# Meeting a Small Bacterial Domain: A Nanobody, Mutation by Mutation

Our target is a DUF4160 domain-containing protein from bacteria; DUF stands for "domain of unknown function". The binder is a nanobody, a single antibody domain that reaches its target through three loops, CDR1 to CDR3.

Target sequence: MPTILRKNGFRFFFYSREGAEPPHIHVIGRGGEMKIWLDPIEIAAVYRLVAKDQREVLRITKENVRLLLNSWKDWHESDSEEN

Starting nanobody: QVQLVESGGGLVQAGGSLRLSCAASGRPLSDLSMGWFRQAQGKEREFVATITAIGGSTYYTNSVKGRFTISRDDATNTVYLQMNSLKPEDTAIYYCAAIGESLFALTTDENEYDYWGQGTQVTVSS

Numbering simply runs along each chain; it is not an antibody numbering scheme.

## The site and the loops that meet it

The target offers a mixed surface. Its strands carry a greasy patch, including M34, A45, V46 and Y47, with E33 and K35 alongside. Its loops bring Y15, R17, E18 and G19, and R11 sits on a strand near M1.

CDR3 does most of the work. F104 lies on the greasy patch, S102 and L103 reach E33, E101 pairs with R11, and T107 to E112 run along Y15, S16 and R17. CDR2 adds I54 against Y47 and Y59 against G19.

Every structure and every verdict here comes from a prediction model scoring the interface; nothing has been measured. Each candidate is compared with the parent, the best design so far, and replaces it only if it ranks better.

## CDR3 between E33 and Y47

The first candidate is S102D/L103F. Judged against the parent, its predicted hold on the target is looser. In the parent, S102 touches Y15 and hydrogen-bonds to E33, while L103 lies on Y47 and bonds to E33 through its backbone. The model finds no settled placement for either replacement. Aspartate probably sits badly because it brings a negative charge towards E33.

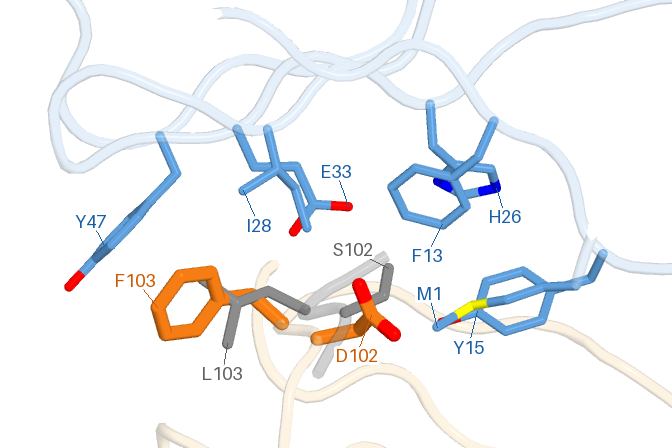
S102D and L103F laid onto the parent's pose, with the old side chains gray, the new ones orange and target residues including Y15, E33 and Y47 blue. Only one of the repeated predictions is pictured each time, with dashes for its possible hydrogen bonds; the discussion ignores those that don't recur across predictions.

Next, Y59K/E101Y, on the same parent. Predicted affinity for the target: reduced. Y59 rests on G19 in CDR2; E101 contacts M1 and forms a salt bridge with R11. Neither new side chain finds a reliable position. Tyrosine carries no charge to pair with R11, a likely part of the loss, though the two mutations are not separated.

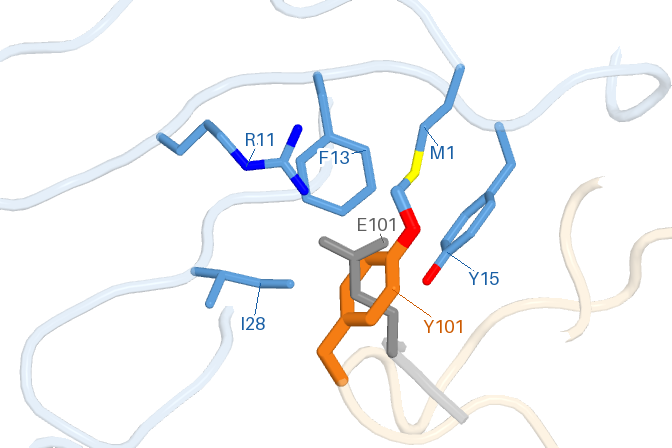
E101Y in close-up, with M1 and R11 among the target residues.

The parent still stands, and we try F104N/T107W. The pair is predicted to weaken binding. F104 is the broadest contact in the interface, covering E33, M34, K35, A45, V46 and Y47. T107 touches Y15 and hydrogen-bonds to the backbone of R17. Both contacts become uncertain, and polar asparagine is presumably a poor substitute on a greasy patch.

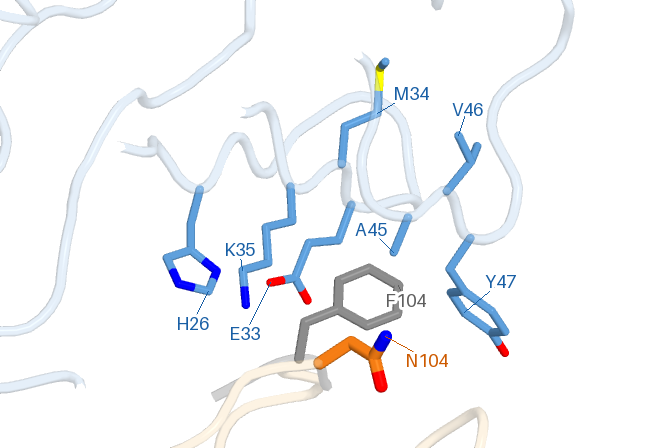
F104N laid onto the parent's pose, beside E33, M34, K35, A45, V46 and Y47.

Now S102R/F104L. This candidate against the target: unfavorable, says the model. S102 gives up a small side chain for a long, charged one, and F104 keeps its greasy character but loses its ring. No dependable contacts replace the old ones. Leucine perhaps covers the patch less well than a flat aromatic, but arginine changes at the same time, so the blame stays shared.

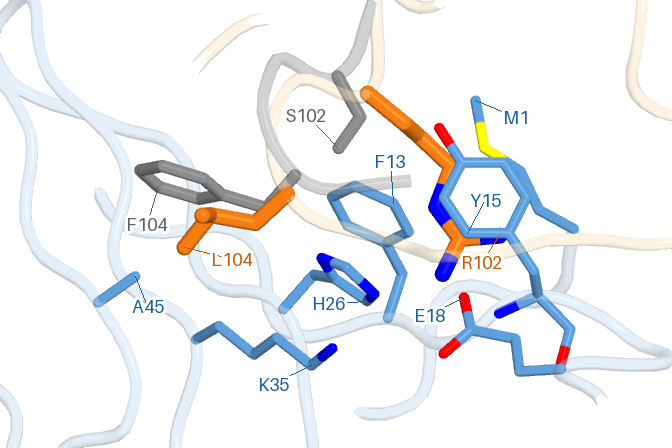
S102R and F104L laid onto the parent's pose, with Y15, K35 and A45 among the target residues.

## Along the Y15 to R17 loop

We stay with the starting design and move along the loop to Y59G/E112V. The change seems to hurt, by the model's reckoning. Y59 loses its whole side chain over G19. E112 had touched Y15 and S16 and hydrogen-bonded to S16, including its backbone. Valine cannot make those bonds, which may contribute, but glycine could matter as well.

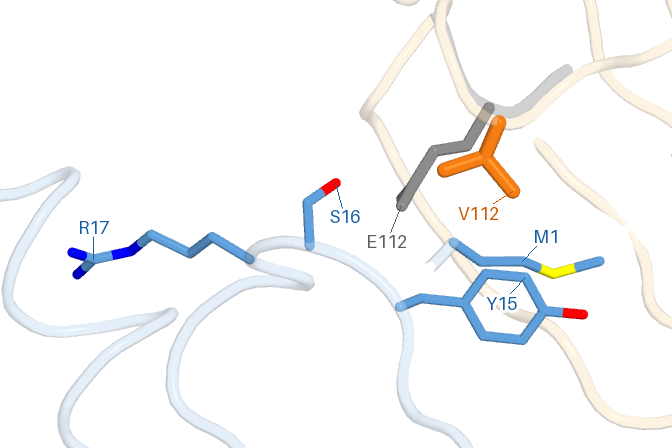
E112V in close-up, near Y15, S16 and R17.

L106A/T107V follows. Judged against the unchanged parent, the variant's expected grip is looser. L106 has only marginal contact with E18, E21 and K35, so there is little to lose there. T107 has more: its touch on Y15 and its bond to the R17 backbone. Valine is close to threonine in size but has no hydroxyl, so the lost bond is a reasonable suspect.

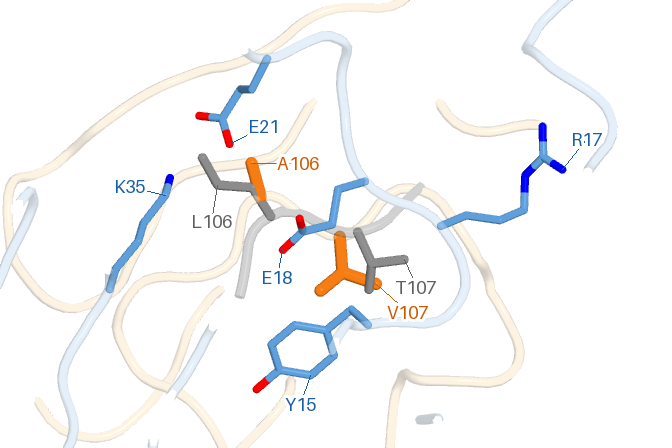
L106A and T107V in close-up, with Y15, R17 and E18 among the target residues.

The next candidate is S102D/T107I. Predicted affinity for the target: reduced again. S102 is the residue between Y15 and E33, and T107 the one bonded to R17. The model cannot place either new side chain with confidence. Isoleucine, like valine, has no hydroxyl to offer R17, while aspartate returns with its awkward charge, so the pair cannot be untangled.

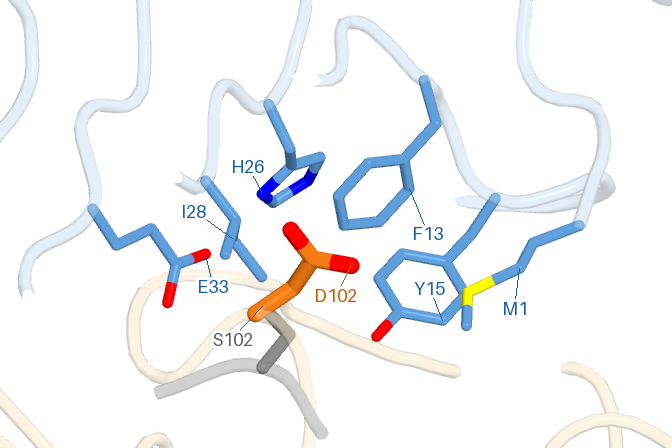
S102D laid onto the parent's pose, with Y15, H26 and E33 among the target residues.

With the same parent, we take S102M/L103E. The model says it weakens binding. Methionine replaces the serine that bonds to E33, and glutamate replaces the leucine lying on Y47. No firm contacts emerge. A negative side chain at 103, so close to E33, probably meets repulsion, though methionine may do harm of its own.

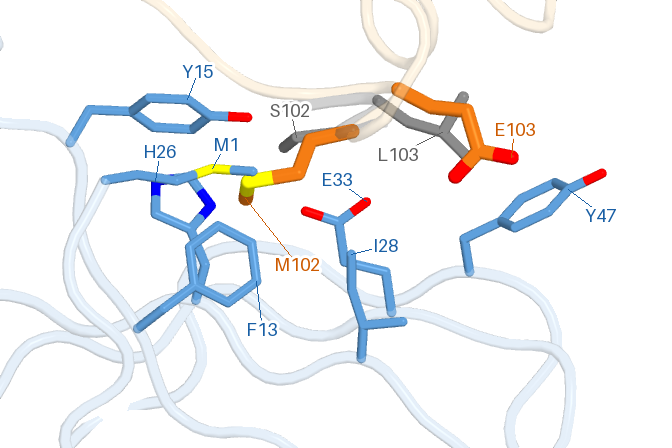
S102M and L103E laid onto the parent's pose, with Y15, E33 and Y47 among the target residues.

I99L/S102L brings in a new position. Against the target, the modelled result is unfavorable. I99 makes only faint contact with Y15, whereas S102 both touches Y15 and bonds to E33. Leucine at 102 cannot hydrogen-bond through its side chain, which plausibly accounts for some of the drop. The parent remains the starting design.

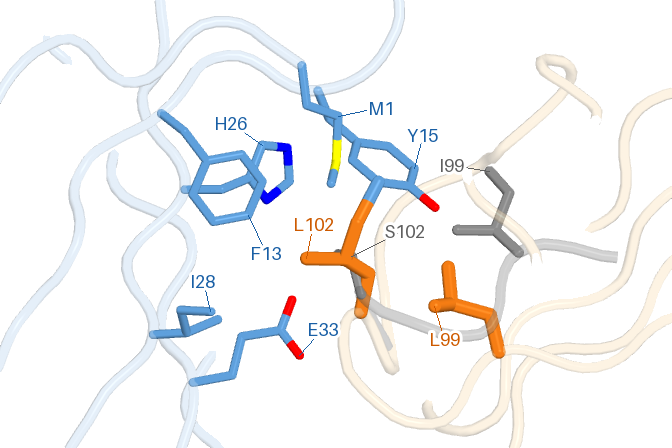
I99L and S102L in close-up, with Y15 and E33 among the target residues.

## The F104 patch and its neighbors

Back to the patch, with F104I/A105K. The change seems to hurt in the predictions. F104 spans E33 to K35 and A45 to Y47; A105 is a small residue against Y15. Neither replacement is placed with confidence. Isoleucine is greasy but has no aromatic ring, a possible weakness here, and the bulky, charged lysine next door clouds the test.

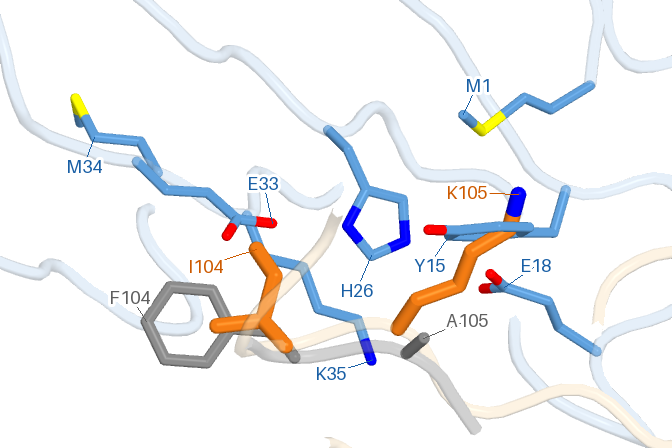
F104I and A105K laid onto the parent's pose, with Y15, E33, M34 and K35 among the target residues.

The parent holds, and I54F/S102H comes next. Its predicted hold on the target is looser. I54 sits on Y47, where phenylalanine looks chemically reasonable. Histidine at 102 is polar but much larger than serine, so crowding is one possibility. The uncertain contacts do not settle which mutation matters.

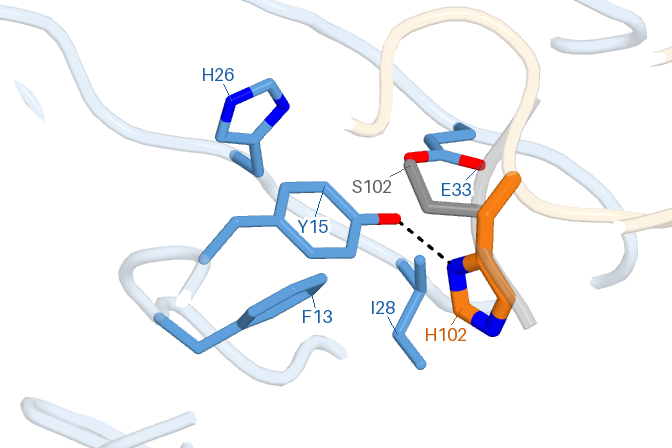
S102H in close-up, with Y15, H26 and E33 among the target residues.

Then F104I/T108I. Predicted affinity for the target: reduced. T108 holds R17 backbone to backbone, a bond that does not use the threonine side chain. Isoleucine at 104, again without a ring on the greasy patch, is therefore the more natural suspect, but only a suspect, since both mutations arrive together.

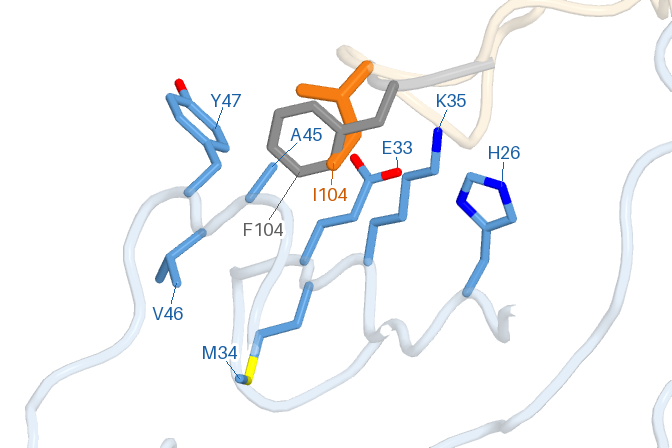
F104I in close-up, beside E33, M34, K35, A45, V46 and Y47.

F104D/D109R puts charge in both places. It is predicted to weaken binding against the same parent. F104 loses its greasy ring, and D109, which rests against R17, becomes positive. Aspartate is a poor match for a patch containing M34, A45 and V46, and that probably costs something, whatever arginine adds.

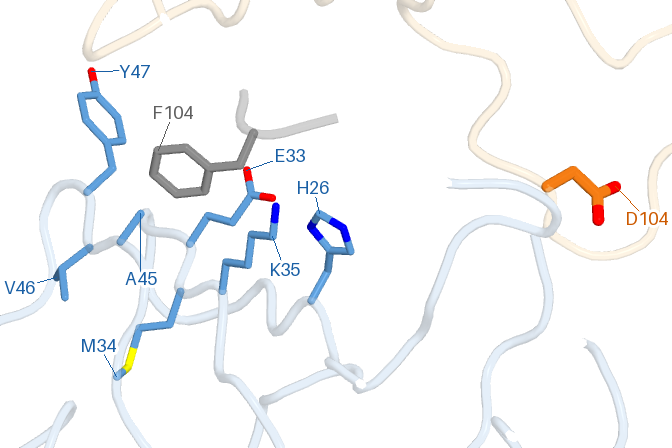
F104D laid onto the parent's pose, beside E33, M34, K35, A45, V46 and Y47.

S33N/E112D looks gentler. For the target, it is still unfavorable in the model. S33, in CDR1, has no steady contact with the target. Aspartate keeps the charge of E112 on a shorter side chain, but its contacts with Y15 and S16 are no longer certain. Nothing here clearly explains the result.

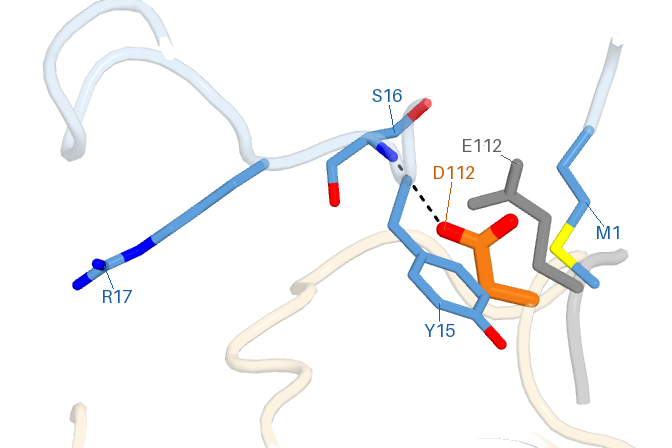
E112D in close-up, near M1, Y15, S16 and R17.

With the starting design still the parent, we test L103Y/F104L. The predictions suggest this change hurts. Tyrosine replaces the leucine on Y47, and leucine replaces the phenylalanine on the patch. Neither is placed reliably. Losing the ring at 104 may be the problem, but this pair alone cannot clear tyrosine.

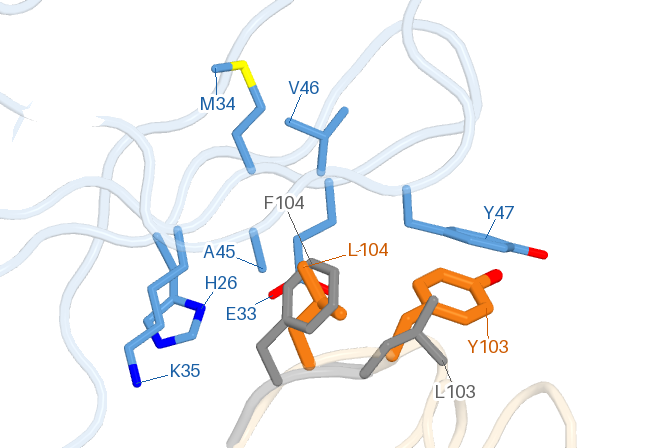
L103Y and F104L in close-up, with E33, M34 and Y47 among the target residues.

## The two ends of CDR3

I99N/E112D revisits two familiar positions. Judged against the parent, its predicted hold on the target is firmer, so both mutations are carried forward. N99 now hydrogen-bonds to Y15, where I99 had little contact. D112 keeps its touch on Y15 but gives up the bonds to S16. Elsewhere, S102 gains a bond to H26, and the L106 backbone one to E18. The added polar contacts may outweigh the lost ones. E112D ranked worse beside S33N, so its company seems to matter.

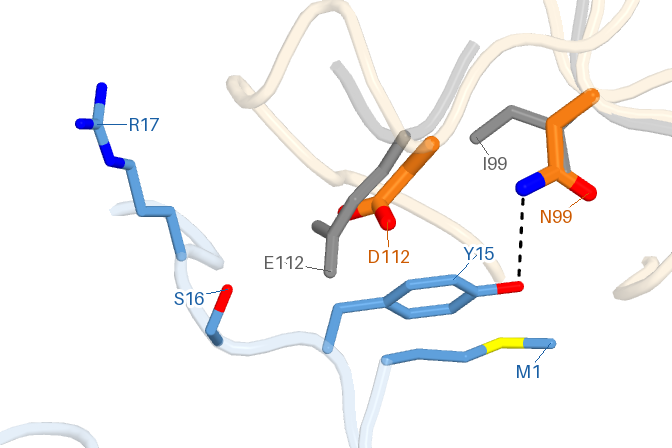
I99N and E112D in close-up, near M1, Y15, S16 and R17.

On this new parent, we try F104L/L106V. Predicted affinity for the target: greatly reduced. F104 still covers the patch in the parent, and the L106 backbone now bonds to E18. Both become unsettled. Leucine once more lacks the aromatic ring, a plausible cause, but valine at 106 cannot be excluded.

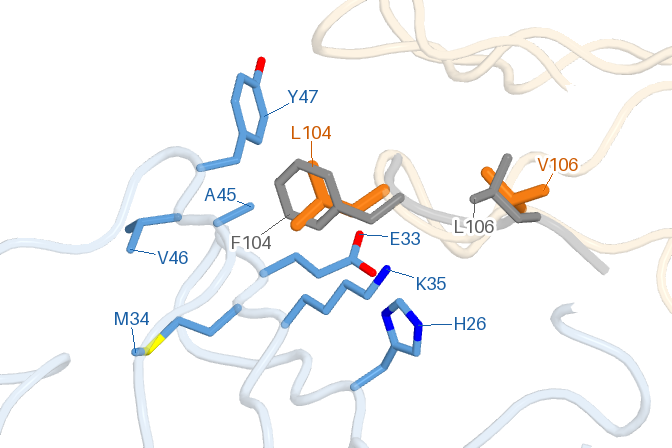
F104L and L106V in close-up, with E33, M34, K35 and Y47 among the target residues.

## CDR2 and CDR3 around Y47

I54H/L103Y works on both sides of Y47. It is predicted to improve binding, and both mutations join the parent. I54 had only slight contact with Y47; H54 rests on it properly. Y103 keeps the backbone bond to E33 and the contact with Y47, and adds a hydrogen bond to R48. S102 loses its bond to H26. Tyrosine's polar hydroxyl, absent in leucine, may explain the gain at R48.

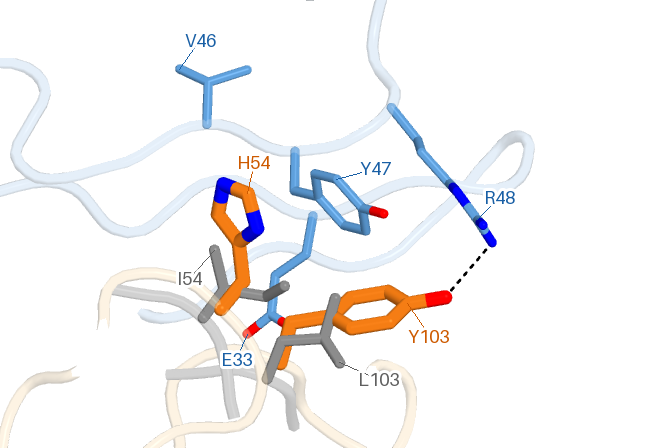
I54H and L103Y in close-up, beside E33, V46, Y47 and R48.

Finally, H54I/Y59N. Against the target: favorable, in the model's view, and it becomes the parent. I54 returns and still lies on Y47. N59 has less contact than Y59 did, just grazing E18 and G19. The contacts do not explain the improvement, and the two mutations are not separated.

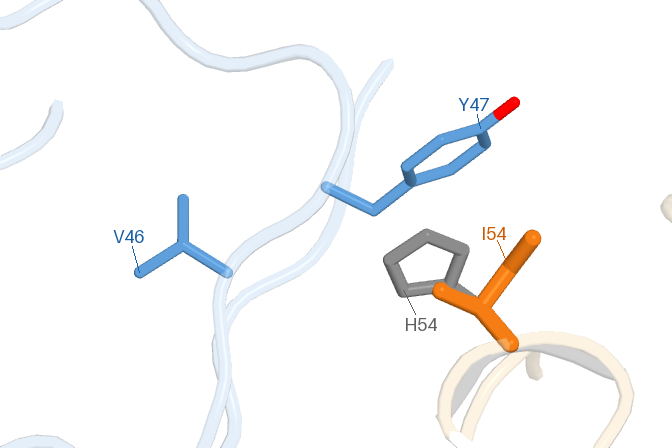
H54I in close-up, beside V46 and Y47.

This last parent is the overall best, predicted to be far better than the start. It carries Y59N, I99N, L103Y and E112D, with I54 restored.

Final nanobody: QVQLVESGGGLVQAGGSLRLSCAASGRPLSDLSMGWFRQAQGKEREFVATITAIGGSTNYTNSVKGRFTISRDDATNTVYLQMNSLKPEDTAIYYCAANGESYFALTTDENDYDYWGQGTQVTVSS

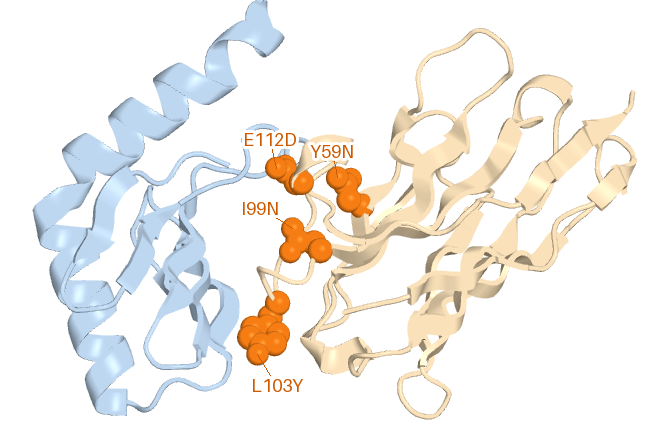
The whole final complex, target pale blue and binder pale orange, with the side chains that differ from the start as orange spheres.

## What this target wants from a binder

The predictions favor a large aromatic at 104, spread over M34, K35, A45, V46 and Y47. Leucine, isoleucine, asparagine and aspartate all rank worse there, though always with a second mutation. At 102, between Y15 and E33, they favor small, polar serine: acidic, basic, greasy and bulkier choices all fall short, again in pairs.

Beside Y47, tyrosine at 103 looks promising because it also reaches R48; phenylalanine and glutamate appear only in losing pairs. At 54, isoleucine and histidine both feature in improved designs, so the choice remains open.

Along the loop, keep threonine at 107 for the R17 backbone, and a negative charge at 101 for R11 and at 109 for R17. Asparagine at 99 offers Y15 a hydrogen bond. Aspartate at 112 works in that company, but not beside S33N. Asparagine at 59 is acceptable, for reasons the contacts don't show.

What to avoid, then, is losing the ring at 104, crowding or charging 102, and placing negative charge next to E33. These are lessons from a model, and only an experiment can tell us whether the nanobody binds.